Researcher: The target is a NIPSNAP domain-containing protein from Actinomycetes, with this sequence: MPRTTQLRTYTIREGLLDEWAGKWRDLVVPLRLELGFEIGGAWLDRERSQFIWLISYEGEDTFEEANERYWASPKREALGLDPAEYLVGRDVRVVDPVQ

The starting binder is a nanobody: AVQLQASGGGFVQPGGSLRLSCAASGFTFSKYSMNWFRQAPGKEREFVSEIWGGGDITYYADSVKGRFTISRDNSKNTVYLQMNSLRAEDTATYYCAKGYFDYVPAKDYTYWGQGTQVTVSS

Computed backbone of the complex, before any changes:
């Protein structure tokens, strides 16, 4: 299946931005990489309390099917990380690279 | 296998109401968000509403805020869309979709199931 890249912008509850970024780095990134995702970068917009990152997938199946395996994974559940405690909004866009 | 059956569409006059239902199976319903999308002829499929697994976090497209209400009954594996104050521009096929906390844009979905037609016309 073709490579899919998503630009994700999460709006994080006031005061939790750095805590979210730390948990994302320590808990989310290793599992995403293990499951075949690639991380293209991550940034903070402190004025808007936003966490911005790029995630890609290319495999025999779609990004959606791979994302389902991530959410359904016993390892994901074992992280003990509930996004609802941190996120108050999100925007996701599929993006293409500049050649 | 994930199965999604949307129903409750029909013909309605402007200002009227409809309640859509979507029965889901093939996954642990309460662990996932559920979404409504719609597609009018000649237009791209667009986000309408989302409800997270616990039912207490909801999102709406600006065009439907204040008029539509999403809800879910986890004991029945069913998500609902109460549509009030309907307008001609709400005419579309409405689809439900299994979502994720990290929301996936409409064009990234590969399975939509059957939709239900909503037609708002005088």
């Amino acid at each position: 299946m073709p490579r899919t890249t998503q630009l994700r912008t999460y709006t994080i509850r006031e005061g939790l931005l750095d805590e979210w970024a730390g948990k994302w780095r320590d808990l989310v990134v290793p599992l995403r990489l293990e499951l075949g995702f690639e991380i293209g970068g991550a940034w903070l917009d402190r004025e808007r309390s936003q966490f911005i990152w790029l995630i890609s997938y290319e495999g025999e199946d779609t990004f959606e099917e791979a994302n389902e395996r991530y959410w359904a994974s016993p390892k994901r559940e074992a992280l003990g990380l509930d996004p609802a405690e941190y996120l108050v909004g999100r925007d996701v866009r599929v993006v293409d690279p500049v050649q | 296998a994930v199965q999604l059956q949307a129903s409750g569409g029909g013909f309605v006059q402007p200002g009227g109401s409809l309640r859509l239902s979507c029965a889901a199976s093939g996954f642990t319903f309460s662990k996932y968000s559920m979404n409504w999308f719609r597609q009018a002829p000649g237009k791209e499929r667009e986000f309408v509403s989302e409800i997270w697994g616990g039912g207490d976090i909801t999102y709406y497209a600006d065009s439907v805020k204040g008029r539509f209400t999403i809800s879910r009954d986890n004991s029945k594996n069913t998500v609902y869309l109460q549509m009030n104050s309907l307008r001609a521009e709400d005419t579309a096929t409405y689809y439900c979709a299994k979502g994720y906390f990290d929301y996936v844009p409409a064009k990234d979905y590969t399975y939509w199931g059957q939709g239900t037609q909503v037609t708002v016309s005088s």

How does it sit on the target?

Modeller: It has no reliable placement. The structures and binding outcomes here are all computed, and none is measured. Residues are numbered sequentially along each chain, without an antibody numbering scheme. Every replacement is in the binder, and each variant is compared with the parent sequence, meaning the best design so far.

Researcher: What does Y32A+Y100L do, in CDR1 and CDR3?

Modeller: It scores below the parent sequence, so both tyrosines stay. Two aromatic rings and their hydroxyls give way to smaller aliphatic groups, but neither design settles convincingly on the target, so contacts cannot explain the drop.

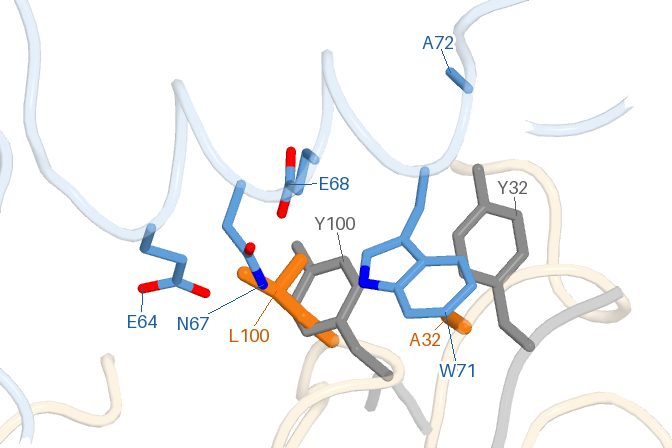
Y32A+Y100L near target E64, N67, E68, W71 and A72, with old side chains gray, new ones orange and target residues blue. Dashes in these pictures mark polar contacts in a single prediction; the text counts only contacts that most of the models share.

Researcher: What about Y103Q in CDR3?

Modeller: This variant scores above the parent sequence and takes its place. The binder now has a defined position, with Q103 just brushing target R90. A slimmer, flexible amide may fit here more easily than a ring, though so light a contact explains little.

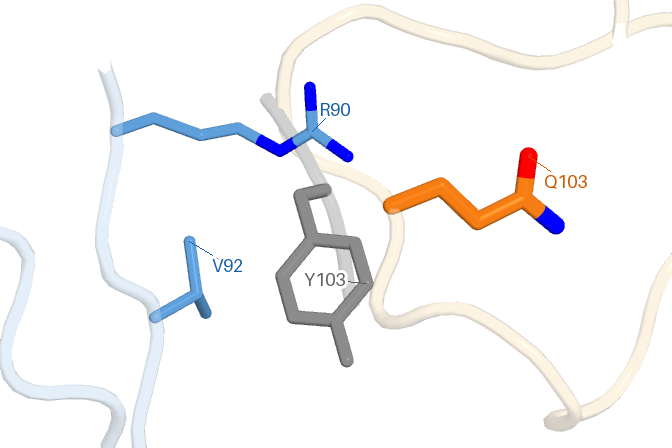
Y103Q beside target R90 and V92.

Researcher: How does K31R+V104N fare, in CDR1 and CDR3?

Modeller: It scores far above the parent sequence, and both replacements carry forward. Binder K31 only grazes target E77, whereas R31 rests against that acidic helix residue. Binder V104 packs against target V92, while N104 hydrogen-bonds to its backbone, a good use of an amide beside a strand. Binder Q103 also gains a hydrogen bond to target Q6 and packing against target N67. CDR3 seems better seated, but neither replacement can take the credit alone.

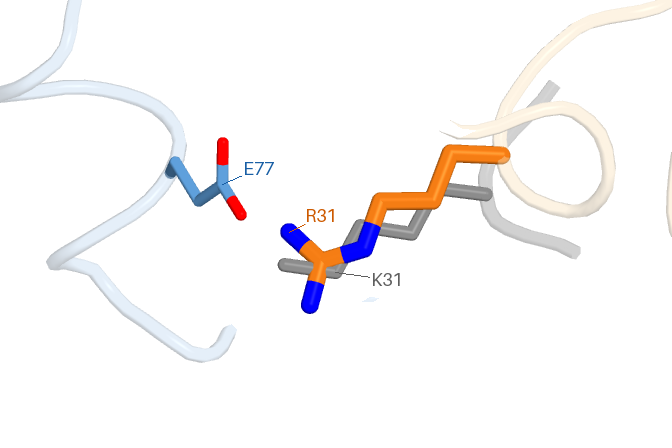
K31R beside target E77.

Researcher: And D102K+Q103H, both in CDR3?

Modeller: That scores far below the parent sequence, with no dependable pose. In the parent sequence, D102 forms salt bridges with target R8 and R32, hydrogen-bonds to target N67 and W71, and lies against R8 and W71. Lysine would bring a positive charge to those arginines, a likely source of repulsion. Histidine may also disturb the bond from binder position 103 to target Q6.

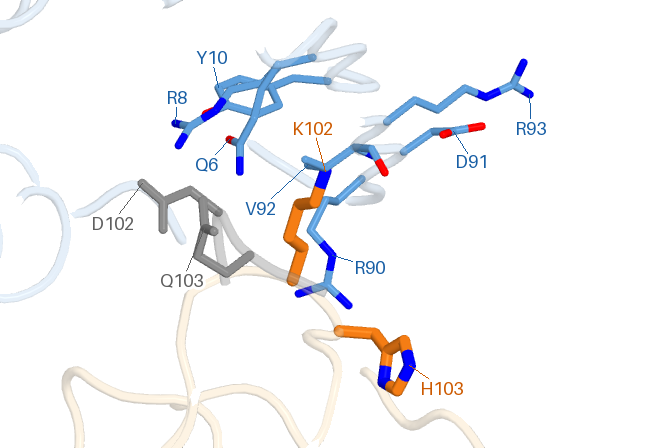
D102K+Q103H laid onto the earlier design's pose, with target Q6, R8, Y10 and R90 through R93.

Researcher: What happens further along CDR3 with P105Y+Y109H?

Modeller: The pair scores below the parent sequence and is dropped. Binder position 105 skims target R90 as either residue, and H109 grazes target E68 where Y109 has no lasting contact. Elsewhere, binder F101 leaves target W71 and L87 for A84, and binder Q103 loses its bond to target Q6. Removing a rigid proline may reshape the loop, though that effect is not isolated.

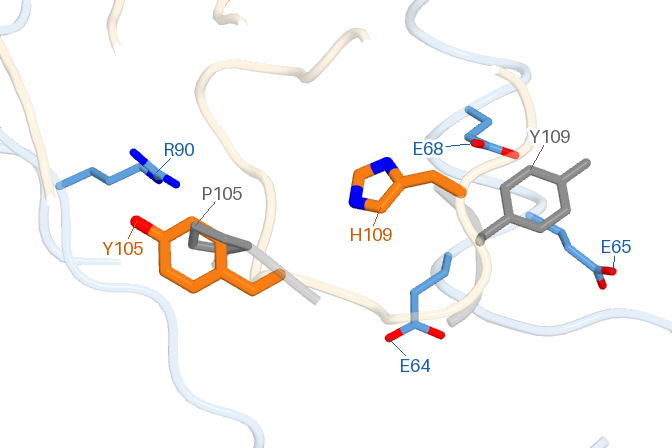
P105Y+Y109H with target E64, E65, E68 and R90.

Researcher: What does W52Q do in CDR2?

Modeller: It scores far below the parent sequence. Binder W52 lies across target L87, V88, G89 and R90, where a loop runs into a strand. Glutamine only just reaches R90, and the bond between binder Q103 and target Q6 disappears too. This stretch appears to need a broad, flat surface that an amide cannot supply.

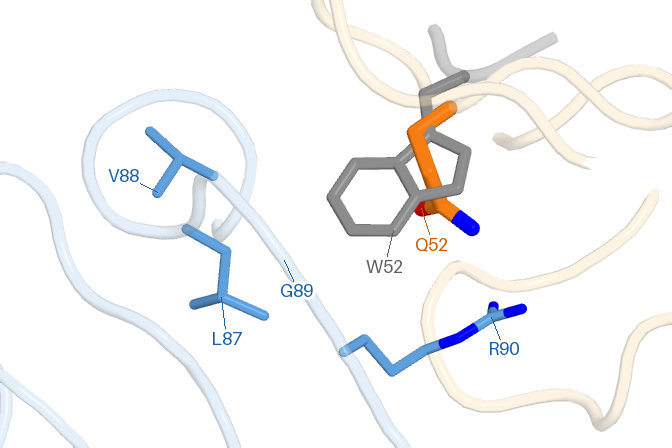
W52Q against target L87, V88, G89 and R90.

Researcher: How about R31G+Y109E?

Modeller: This one also scores far below the parent sequence, and its placement becomes uncertain. Glycine removes the side chain resting on target E77 and makes CDR1 more flexible. Binder Y109 has no stable contact to lose, but glutamate could bring an unfavorable charge near target E68. Either could contribute.

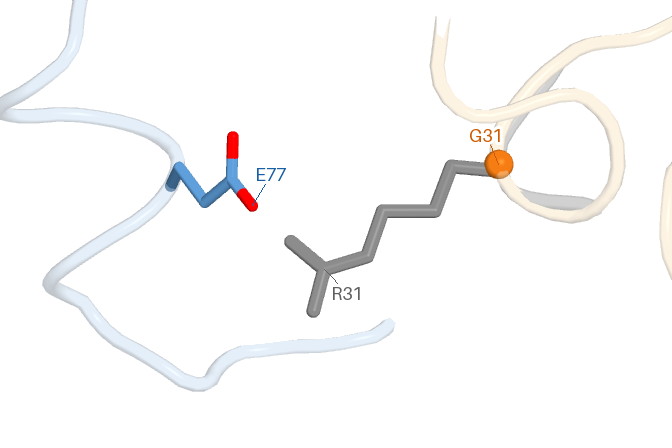
R31G laid onto the earlier design's pose beside target E77.

Researcher: What comes of Y59F+F101V, in CDR2 and CDR3?

Modeller: It scores above the parent sequence, and both replacements are kept. Without its hydroxyl, binder residue 59 still brushes target G89 and R90, and now V88 too. Binder V101 gives up the ring's packing against target W71, P83 and L87 but keeps its backbone hydrogen bond to R90. Binder W52 gains packing with target A84, binder N104 with target V92, and the backbone of binder Y100 bonds to target R90, although binder Q103 no longer rests on target N67. A smaller residue at 101 may let its neighbors settle, but the two replacements are not separated.

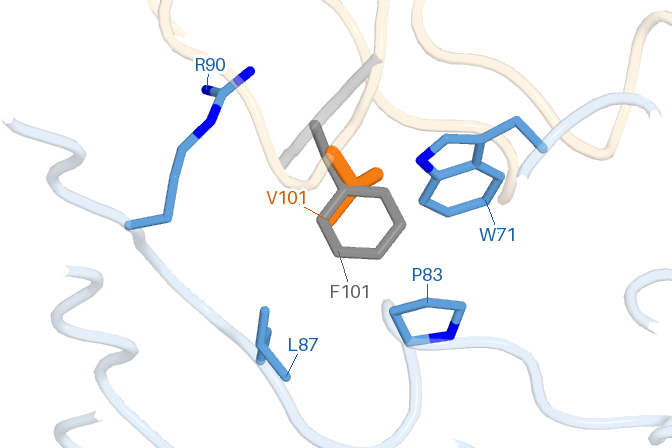
F101V with target W71, P83, L87 and R90.

Researcher: And T28L+D102Y, in CDR1 and CDR3?

Modeller: The variant scores far below the new parent sequence and cannot be placed with confidence. Binder T28 has only a glancing contact with target E77, whereas D102 pairs with target R8 and R32. A bulky, neutral ring at that charged site is the likelier problem.

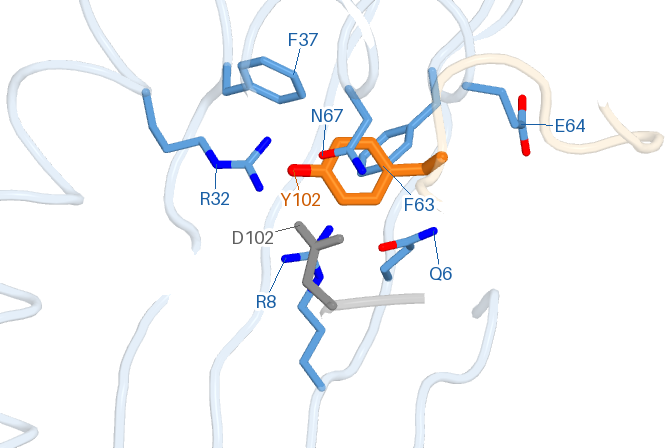
D102Y laid onto the earlier design's pose, among target residues including R8, R32, F63 and N67.

Researcher: What about I57E+D102M, in CDR2 and CDR3?

Modeller: Together they score far below the parent sequence, leaving no clear pose. Binder I57 makes nonpolar contact with target A84, for which a charged glutamate seems poorly suited. Methionine is flexible, but cannot reproduce the aspartate's salt bridges. Both losses may matter.

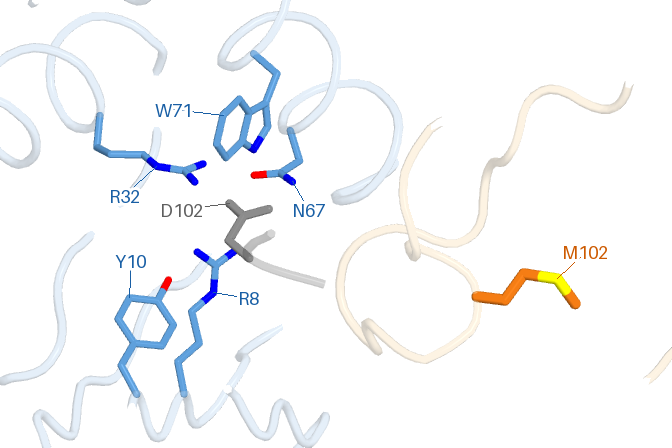
D102M laid onto the earlier design's pose, with target R8, Y10, R32, N67 and W71.

Researcher: How does V101F+Q103F compare?

Modeller: It scores far below the parent sequence, and its docking is unresolved. Binder V101 and Q103 both bond to target R90 through their backbones, and the Q103 side chain bonds to target Q6, which phenylalanine cannot do. Since earlier designs hold a pose with F101, suspicion falls more on position 103.

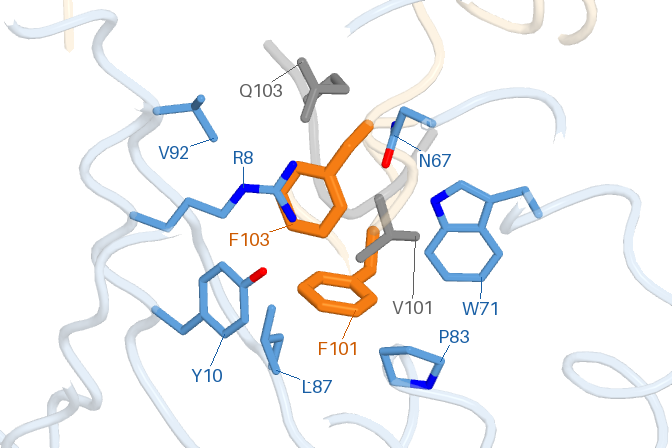
V101F+Q103F among target residues including R8, N67, W71, L87 and V92.

Researcher: What is the result of W52F+D102S?

Modeller: A score far below the parent sequence, with no trustworthy placement. Phenylalanine stays aromatic but offers less surface to target A84 and L87 through R90. Serine can hydrogen-bond but has no charge for target R8 and R32. With both changed, whether phenylalanine alone would serve remains open.

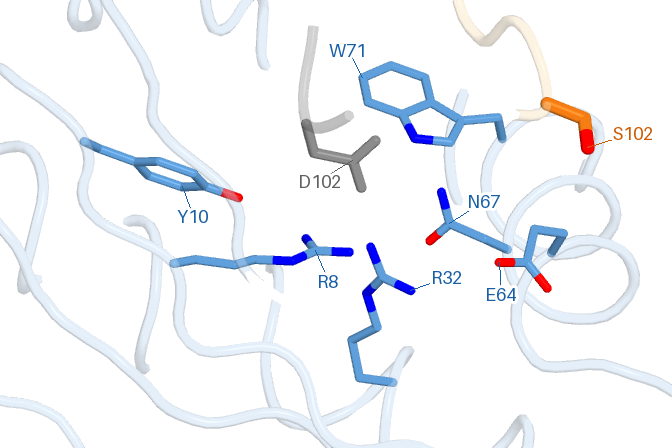
D102S laid onto the earlier design's pose, with target R8, Y10, R32, E64, N67 and W71.

Researcher: And N104S by itself?

Modeller: It scores far below the parent sequence. Binder N104 both lies against target V92 and hydrogen-bonds to its backbone, while serine merely grazes target R90 and V92. Serine is polar too, so the likely difference is the amide's reach and geometry.

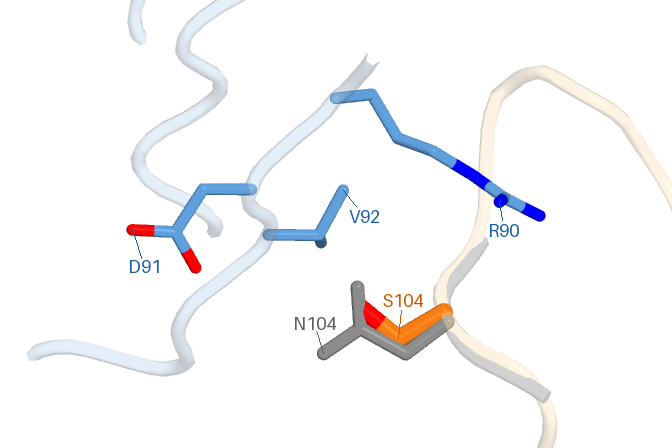
N104S beside target R90, D91 and V92.

Researcher: What does Q103Y+N104P give?

Modeller: That pair scores far below the parent sequence. Both new residues pack against target V92, and Y103 keeps its backbone bond to target R90, but the hydrogen bonds to target Q6 and the V92 backbone are gone. Binder D102 also loses its packing with target R8 and its bond to target N67. Packing here apparently does not make up for the polar contacts.

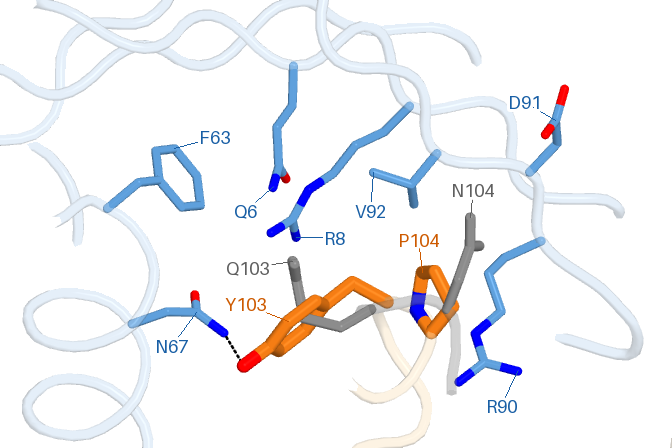
Q103Y+N104P with target residues including Q6, R8, N67, R90 and V92.

Researcher: How about V101I+Q103F?

Modeller: It scores far below the parent sequence and finds no settled position. Isoleucine adds just one carbon at binder position 101, while phenylalanine removes the amide that bonds to target Q6. Both variants carrying Q103F lose their pose, which points toward that replacement without isolating it.

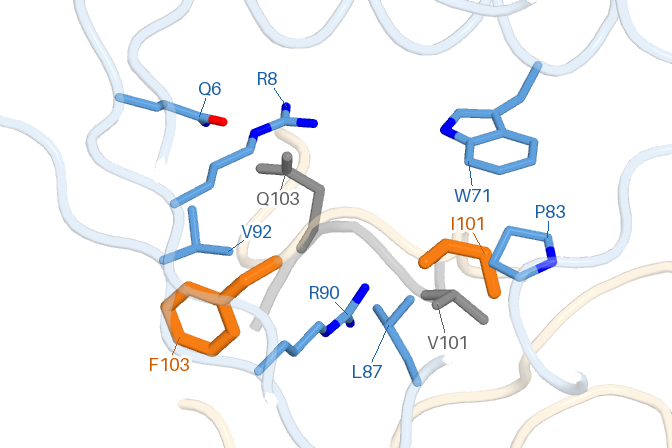
V101I+Q103F with target residues including Q6, W71, L87, R90 and V92.

Researcher: What happens with F59I+Q103N?

Modeller: The variant scores far below the parent sequence. Binder N103 keeps the bonds to target Q6 and R90, while I59 brushes only R90 and no longer target V88 or G89. Binder W52 loses its packing with target A84, and binder Y100 its backbone bond to R90. The shorter amide or the missing ring may shift the loops, but these modest changes do not fully explain so large a drop.

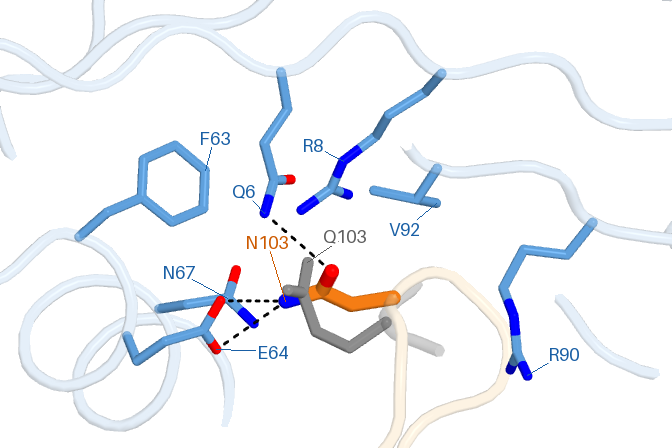
Q103N with target residues including Q6, R8, N67 and R90.

Researcher: And W52S?

Modeller: Serine there scores far below the parent sequence. The tryptophan's broad coverage shrinks to a faint touch on target A84. Binder Y32 loses packing with target W71, binder D102 with target R8, and binder Y100 loses its backbone bond to target R90. New packing of binder V101 against target A84 and binder D102 against target Y10 does not compensate. As with W52Q, the effects spread, suggesting that the large ring helps position the other loops.

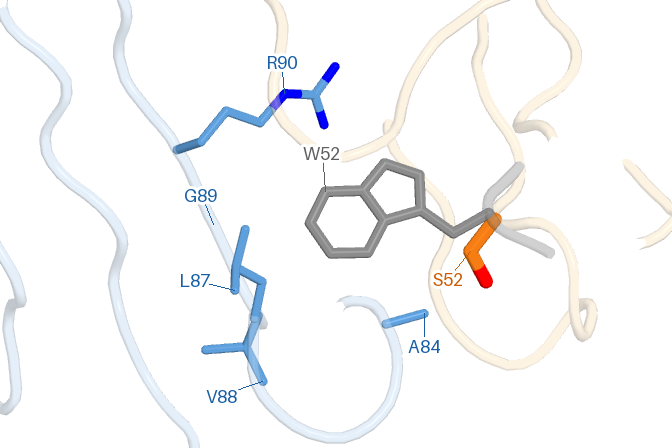
W52S against target A84, L87, V88, G89 and R90.

Researcher: What does R31E+Y100R do?

Modeller: It scores far below the parent sequence, without a reliable pose. Binder R31 lightly touches target W71, E77 and L81, so glutamate would put a like charge near E77. Binder Y100 hydrogen-bonds to target E68, rests on W71 and bonds to R90 through its backbone. Arginine might pair with E68, but probably fits differently from the ring. Their separate effects are unknown.

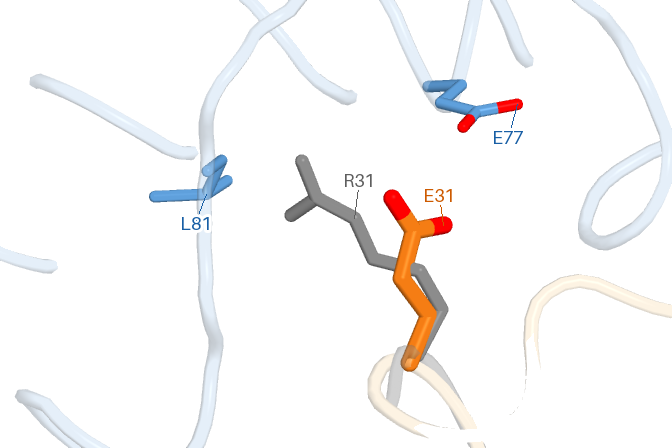
R31E laid onto the earlier design's pose beside target E77 and L81.

Researcher: Which design is best overall?

Modeller: The one carrying K31R+Y59F+F101V+Y103Q+V104N, which scores far above the start and has a confidently predicted interface: AVQLQASGGGFVQPGGSLRLSCAASGFTFSRYSMNWFRQAPGKEREFVSEIWGGGDITFYADSVKGRFTISRDNSKNTVYLQMNSLRAEDTATYYCAKGYVDQNPAKDYTYWGQGTQVTVSS

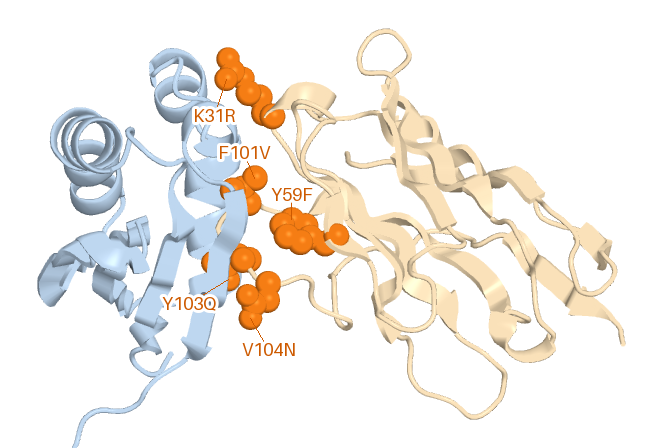
The whole final complex, with the target pale blue, the binder pale orange and the side chains that differ from the start as orange spheres.

Researcher: So what does this target want from a binder?

Modeller: The predictions favor a precisely fitted polar run in CDR3: aspartate at 102 for target R8, R32, N67 and W71, glutamine at 103 for target Q6, and asparagine at 104 for the backbone of target V92. Target R90 is held by the binder's backbone at 100, 101 and 103, and by a salt bridge from binder E50.

Around that core, they favor tryptophan at 52 across target A84 and L87 through R90, with nonpolar binder I57 also on A84. Binder Y32 and Y100 lie against target W71, with Y32 bonding to its backbone, while binder Y100 and K98 engage target E68. Binder R31, F59 and V101 are favored only as members of pairs.

The predictions argue against small polar residues at 52 and serine at 104, where single replacements give the clearest evidence. They also disfavor aromatic rings at 103 and, judging from paired replacements, losing the negative charge at 102, the arginine at 31 or the tyrosine at 100.